# Nanobody substitutions against an AlpA family regulator

The target is an AlpA family phage regulatory protein from Luteimonas.

Target sequence: MFHRDLPIEGKIRFQTIKRVTGTESRSTIWRWEQAGKFPKSTRITPRMTVWDAAEVREWLADPVGWAKNGASTEVL

Starting nanobody, numbered sequentially along the chain: DVQLVESGGGLVHPGGSLRLSCAASGRTSSIFIMGWFRQAPGKDREFVAAIIWLSGKPYYADSVQGRFTISRDNDKNSVYLQMNSLKPEDTAVYYCAAQRAASFLLRPEEFDYWGRGTQVTVSS

Co-folded model of the target and the binder:
């Protein structure tokens, strides 16, 4: 899965999430995160929230499968 | 700004095969997923199969799993549905559809572009 705007690794911010998913709404992404349907973000400062680029790449390759497995992966 | 054109529909006996094609044109660079829905008379449009454009990951409705195969040709901006072991219950208008934004839902409401449909009839 190989969107040019998504680095292979590292942390990315919401502007990159918008470009690679085509979803402009932060509230939509937040709702997906809370439902276990999208990779979880991390707040690294009070004003900076980031996602792991590799996780987002995995989601883009198979979002339907990712959504099915998100909550069950937490059951470990 | 994306046009989808289906072809390959027709009449076939039960147990037979058909291959549907869908060619995309226009601003195709933004397509995330392409696939097929179908609608029988008096019923709602239902999901059949889809393929993630870049990864090639396919998805199938339970009713067609093992009988239908979706594939893509990125050079021709096309997807194909190989339908084997056809049953009278597969009779429907088959629509090609495409979705721009990435999502985990495969409902008709999530798809941005639609073809006009091609009739598939499975009858003796």
């Amino acid at each position: 899965m190989f969107h040019r705007d998504l680095p292979i690794e590292g942390k990315i911010r919401f502007q990159t999430i918008k470009r690679v998913t085509g979803t402009e709404s932060r509230s939509t992404i937040w709702r997906w995160e809370q439902a276990g349907k999208f990779p979880k973000s991390t707040r690294i400062t009070p004003r900076m929230t980031v996602w792991d680029a590799a996780e987002v790449r995995e989601w883009l390759a198979d979002p339907v499968g990712w959504a099915k497995n998100g909550a069950s992966t937490e059951v470990l | 700004d994306v046009q989808l054109v289906e072809s390959g529909g027709g009449l076939v006996h039960p147990g037979g095969s058909l291959r549907l094609s869908c060619a995309a044109s226009g601003r195709t660079s933004s397509i995330f997923i392409m696939g097929w829905f179908r609608q029988a008379p008096g019923k709602d449009r239902e999901f059949v199969a889809a393929i993630i454009w870049l990864s090639g990951k396919p998805y199938y409705a339970d009713s067609v799993q093992g009988r239908f195969t979706i594939s893509r040709d990125n050079d021709k901006n096309s997807v194909y549905l190989q339908m084997n072991s056809l049953k009278p219950e597969d009779t429907a208008v088959y629509y090609c559809a495409a979705q721009r934004a990435a999502s985990f839902l495969l409902r008709p409401e999530e798809f941005d572009y639609w073809g006009r449909g091609t009739q598939v009839t499975v009858s003796s």

All structures and binding changes here are computed predictions, not experimental observations.

## The CDR2 edge and the CDR3 aromatic site

The binder's S55 hydrogen-bonds to the backbone of target A61, while its Y59 bonds to target D62 and rests against D62 and V64. Is the S55K/Y59S variant predicted to bind better, worse or the same?

Far worse. No reliable pose emerges, perhaps because both hydrogen bonds are disrupted. The starting design remains the baseline, the best so far.

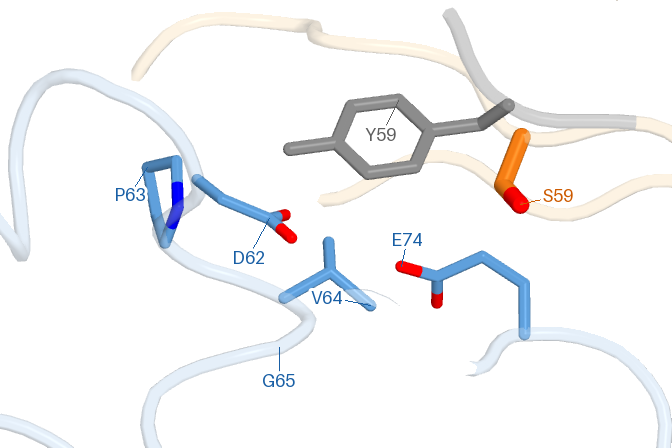
Y59S near target D62, P63 and V64, with the old side chain gray, the new one orange and target residues blue. Dashes in these pictures mark polar contacts in a single prediction; the text goes by what most predictions agree on, which may be fewer bonds.

Binder P58 has no lasting target contact, and F104 lies against target W32, K37, P63 and A67. Do P58T and F104Y strengthen, weaken or preserve modelled binding?

They strengthen it, and both enter the baseline. Y104 keeps all four partners, T58 stays off the target, and binder A101 gains contact with target G22. Tyrosine may suit a partly polar site, though this trial cannot divide the credit.

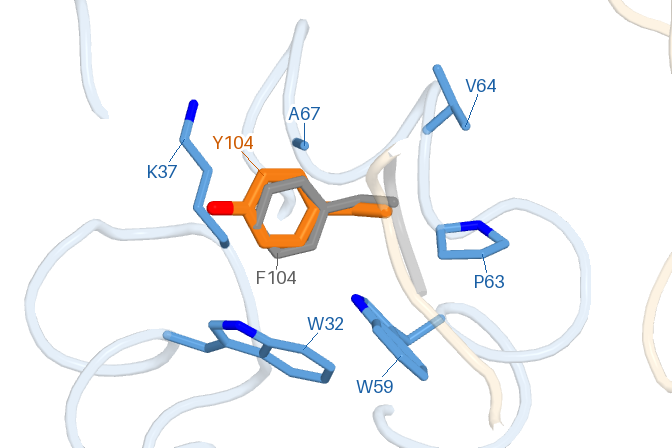
F104Y among target W32, K37, P63 and A67.

Would A101G, at that G22 contact, and Y104F, among those four target residues, be expected to mature affinity?

No, predicted affinity erodes sharply, and the model finds no convincing pose. Phenylalanine was accommodated in the starting design, so a more flexible glycine-containing loop may contribute.

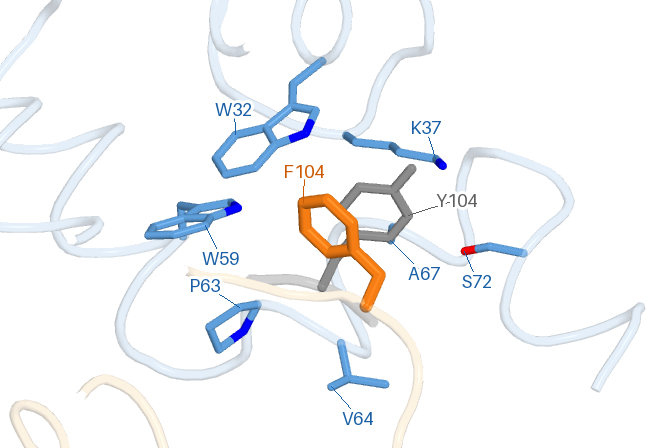
Y104F with target W32, K37, P63 and A67.

Is predicted binding better, worse or unchanged with R100Q, at a binder position lacking steady contact, and Y104R, which replaces the ring against target W32, K37, P63 and A67?

Far worse. Q100 only grazes target T21. R104 keeps W32 and K37 but loses the other two, and its positive charge lies close to that of K37, a likely source of repulsion.

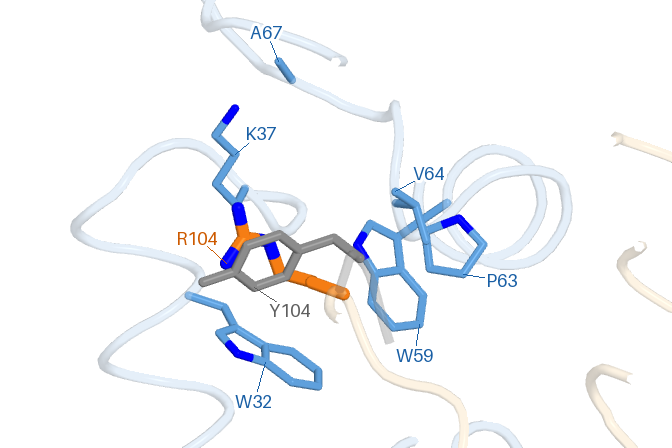
Y104R near target W32, K37 and P63.

## Around target P63, G22 and D62

Binder I52 rests on target P63, and A101 on target G22. What do I52S and A101H do to estimated binding?

They weaken it. H101 still meets G22, but S52 has no stable partner. Losing nonpolar cover over the proline is a plausible cause.

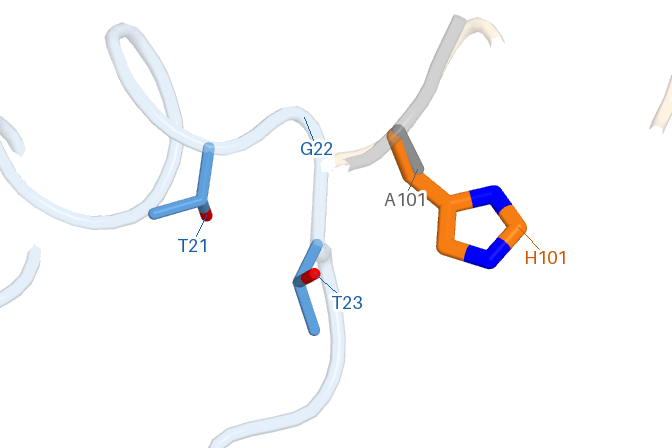
A101H beside target T21, G22 and T23.

Do I52L and A101R, replacing those same contacts with P63 and G22, count as affinity-maturing in the model?

Yes, predicted affinity rises, and both are carried forward. L52 lightly brushes target L60 through P63, R101 lies against G22, and binder S55 loses its packing against A61. These contacts do not readily explain the gain.

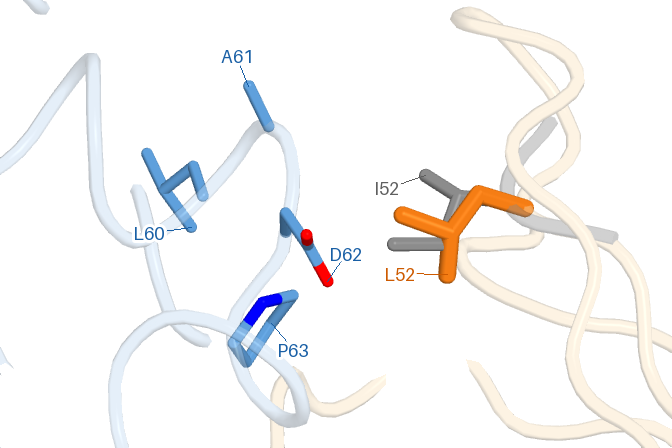
I52L alongside target L60, A61, D62 and P63.

In this baseline, binder K57 forms a salt bridge with target D62, and Y59 hydrogen-bonds to D62 while covering V64. How does K57N/Y59T compare in predicted binding?

It is far worse, with no dependable pose. Asparagine lacks the positive charge, and threonine probably cannot reach as far as tyrosine, leaving the aspartate poorly partnered.

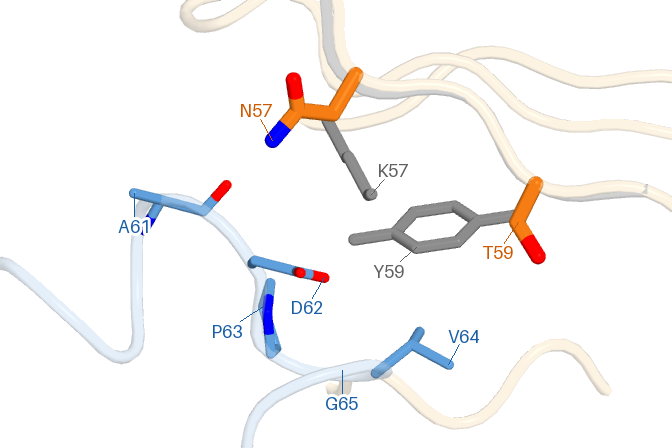
K57N and Y59T, overlaid on the baseline pose, near target D62 and V64.

Binder L52 skims target L60 through P63, and Y104 contacts target W32, K37, P63 and A67. Are L52N and Y104L estimated to strengthen, weaken or preserve binding?

They weaken it greatly. Yet N52 hydrogen-bonds to the L60 and A61 backbone, and binder F32 and S55 gain packing on L60 and A61, respectively. L104 trades A67 for target W59. The new bonds may not repay the cost of shedding water from asparagine or losing the aromatic ring.

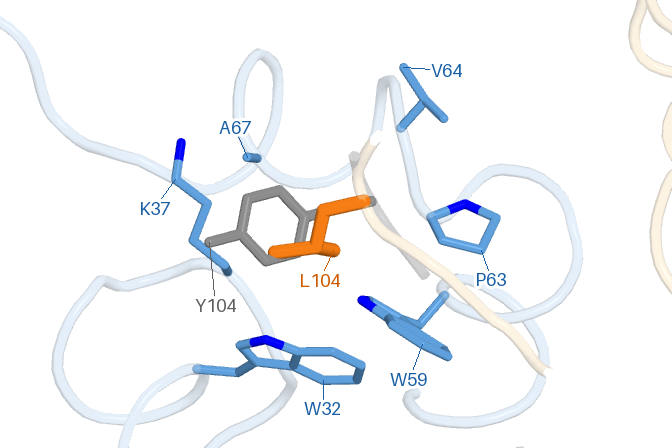
Y104L among target W32, K37, W59 and P63.

## Across CDR2 and CDR3

Would affinity be expected to mature with L54K, where the binder just brushes target H3, and Y104W, in the site between target W32 and A67?

No, it drops steeply in the prediction, and no credible pose remains. Tryptophan may be too bulky here, although the new lysine could also be responsible.

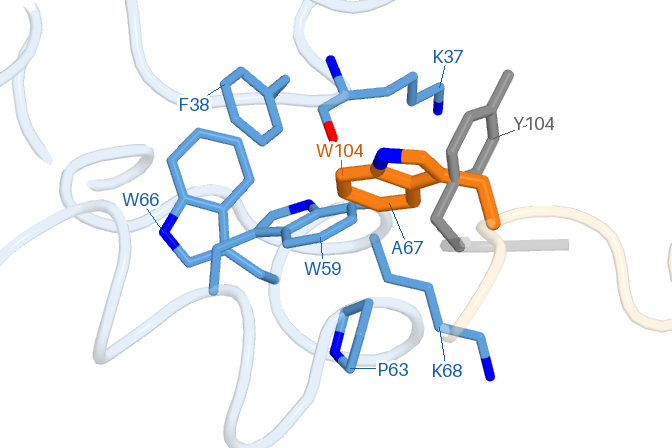
Y104W, overlaid on the baseline pose, near target K37, W59, P63 and A67.

Binder K57 pairs with target D62, and Y59 touches both D62 and V64. Is K57R/Y59W predicted to be better, worse or the same?

Far worse, with no trustworthy placement. Positive charge and aromatic character both survive, which suggests that side-chain shape or the tyrosine hydroxyl matters too.

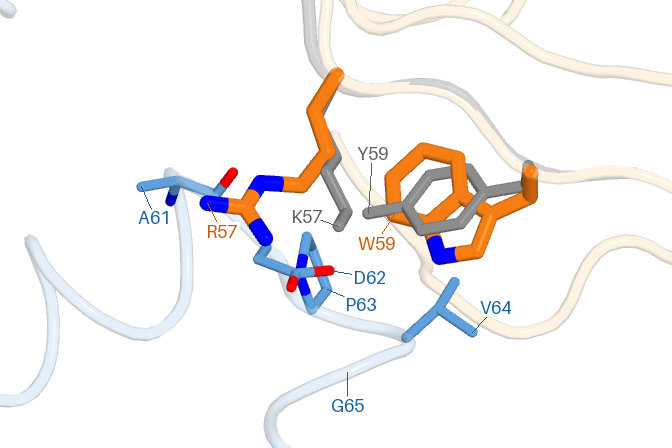
K57R and Y59W, overlaid on the baseline pose, beside target D62 and V64.

Binder G56 makes no persistent contact, while S103 touches target W32. What is the best estimate for binding with G56D and S103H?

It strengthens, and both substitutions join the baseline. H103 stays against W32, D56 remains off the target, and binder S55 regains its packing on A61. Histidine may offer the tryptophan a broader surface, but an indirect effect of D56 on CDR2 is also possible.

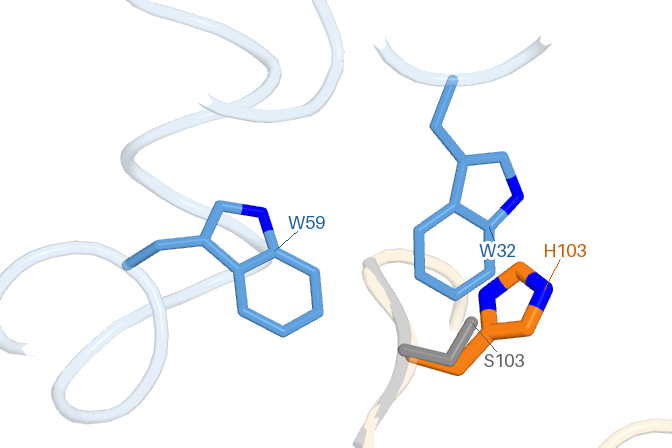
S103H next to target W32 and W59.

Binder S55 now touches target M1 and A61 and hydrogen-bonds to the A61 backbone, while K57 lies against D62. Are S55A and K57I affinity-maturing by prediction?

No, computed affinity falls a long way, and the pose becomes uncertain. The pair removes a hydroxyl and puts a greasy side chain beside an acid, either of which could be costly.

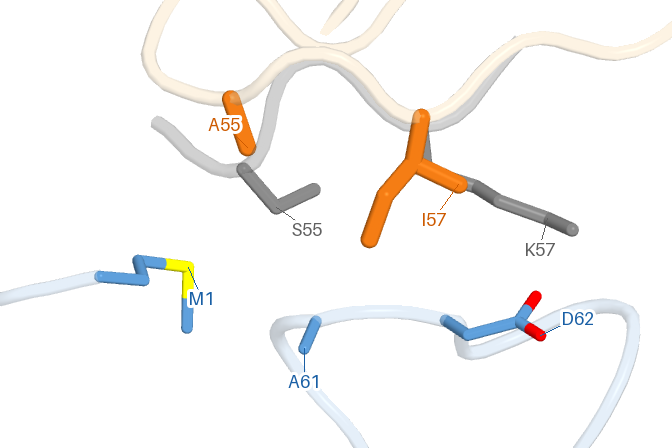
S55A and K57I, overlaid on the baseline pose, near target M1, A61 and D62.

## The W32 and V64 contacts

Binder H103 and Y104 both touch target W32, with Y104 also reaching K37, P63 and A67. Does H103A/Y104F fare better, worse or the same in modelled binding?

Far worse, without a reliable pose. Reduced cover over W32 may matter. This is also the second return to phenylalanine to fare badly, hinting at a role for the hydroxyl, though neither trial isolates it.

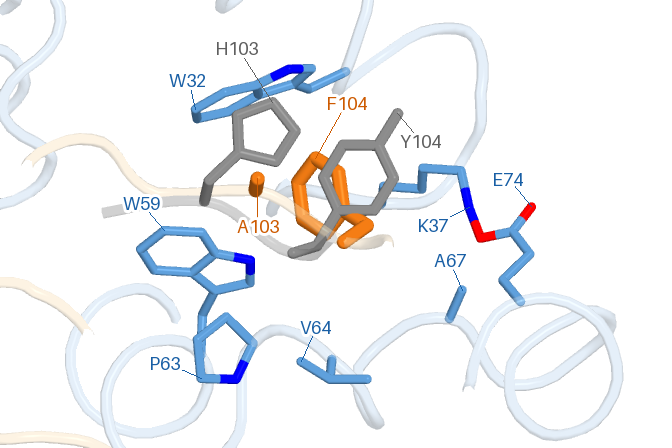
H103A and Y104F near target W32, K37, P63 and A67.

Do H103F, at the contact with target W32, and L106Y, at the contact with target V64, strengthen, weaken or preserve estimated binding?

They weaken it severely, and the model cannot settle on a pose. Tyrosine may crowd V64, or phenylalanine may lack a useful polarity that histidine supplies.

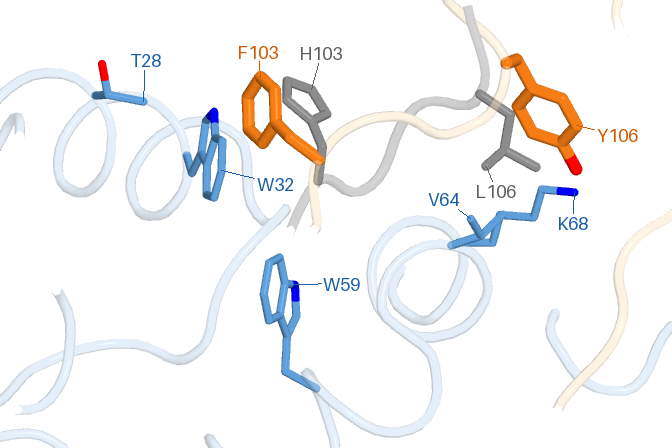
H103F and L106Y, overlaid on the baseline pose, near target W32 and V64.

Binder Y59 and L106 both lean on target V64, and Y59 also bonds to D62. Would Y59S with L106M be expected to mature affinity?

No, predicted affinity erodes heavily, with no convincing pose. Methionine is a fairly mild replacement, so suspicion falls on Y59S, which also appeared in the first trial.

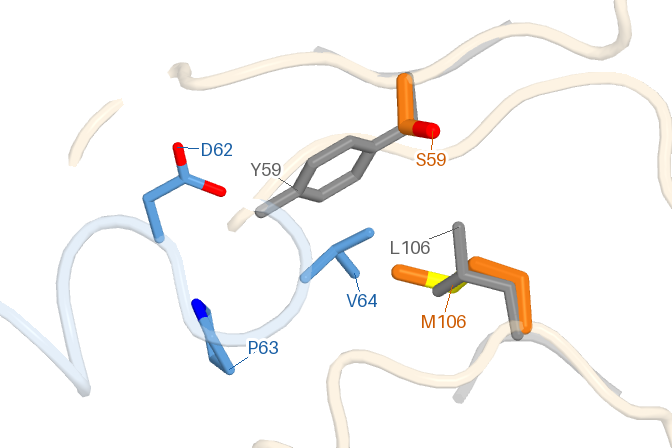
Y59S and L106M, overlaid on the baseline pose, beside target D62, P63 and V64.

## The target's N-terminus and the flanking contacts

Binder L54 sits against target M1 and H3, and R101 against G22. Is L54F/R101S predicted to bind better, worse or the same?

Worse. S101 keeps G22 and adds a hydrogen bond to its backbone, and binder L52 settles against target A61. However, F54 retains only M1, and binder S55 loses both its bond and its packing with A61. The larger ring may displace CDR2.

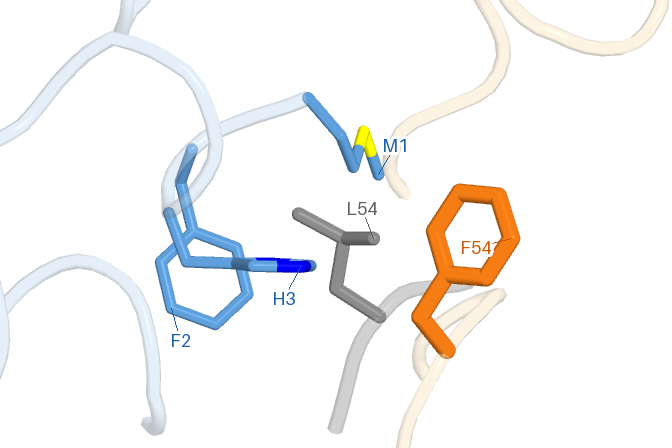
L54F beside target M1, F2 and H3.

Binder A102 shares a backbone hydrogen bond with target T21 and nestles against T21 and W59, while Y104 contacts target W32, K37, P63 and A67. How do A102L and Y104D affect estimated binding?

They weaken it greatly, leaving no dependable pose. Leucine may not fit where the backbones approach so closely, and aspartate probably suits the largely nonpolar site poorly, despite the nearby K37.

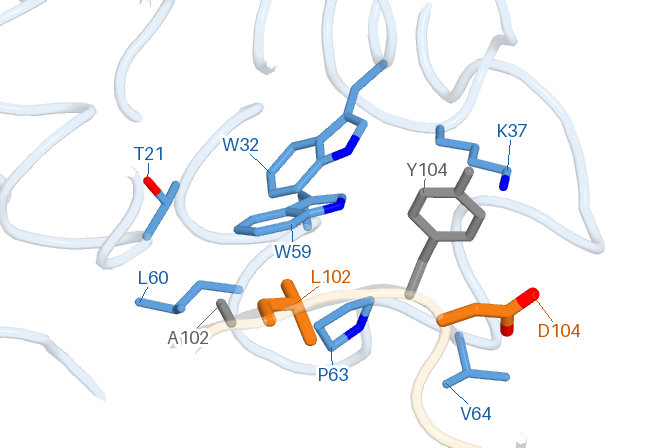
A102L and Y104D near target T21, W32, K37, W59 and P63.

Binder L52 grazes target L60 through P63, and L106 rests on V64. Would L52V and L106I be considered affinity-maturing in the model?

No, predicted affinity declines. I106 still meets V64, while V52 keeps its faint contacts except with D62. Branching nearer the backbone may fit less well, but such similar contacts leave the cause unclear.

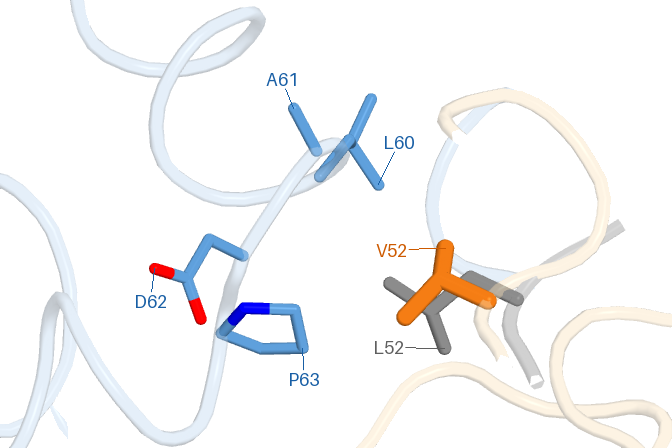
L52V alongside target L60, A61, D62 and P63.

## What the target asks of a binder

The best design carries I52L, G56D, P58T, A101R, S103H and F104Y. It is predicted to bind far better than the starting nanobody, with a confidently modelled interface.

Final sequence: DVQLVESGGGLVHPGGSLRLSCAASGRTSSIFIMGWFRQAPGKDREFVAAILWLSDKTYYADSVQGRFTISRDNDKNSVYLQMNSLKPEDTAVYYCAAQRRAHYLLRPEEFDYWGRGTQVTVSS

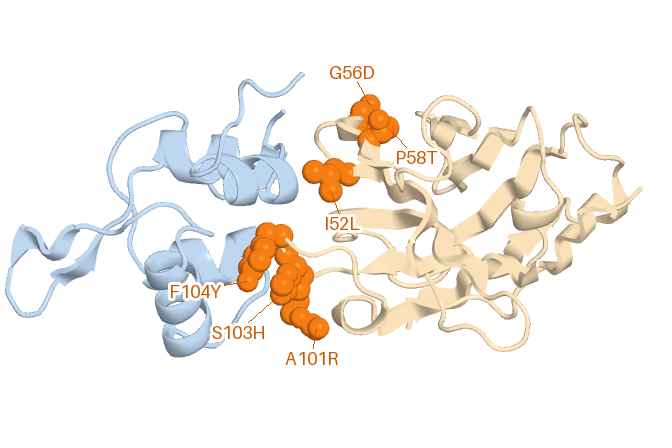
The final complex, with the target pale blue, the binder pale orange and side chains that differ from the start as orange spheres.

Because substitutions came in pairs, individual preferences are inferences. In CDR3, the predictions favor tyrosine at 104 against target W32, K37, P63 and A67, with histidine at 103 also meeting W32. They favor a small A102 whose backbone bonds to target T21, arginine at 101 over G22, and leucine at 106 on V64.

In CDR2, they favor keeping S55 for the target's A61 backbone, K57 and Y59 for D62, and L54 for M1 and H3. Leucine is preferred at 52, near the target P63 that CDR1's F32 also covers.

The predictions argue against charge or a tryptophan at 104, small polar residues at 52, and replacing the partners of target D62, even with similar side chains. They also discourage adding hydrogen bonds at the expense of existing packing.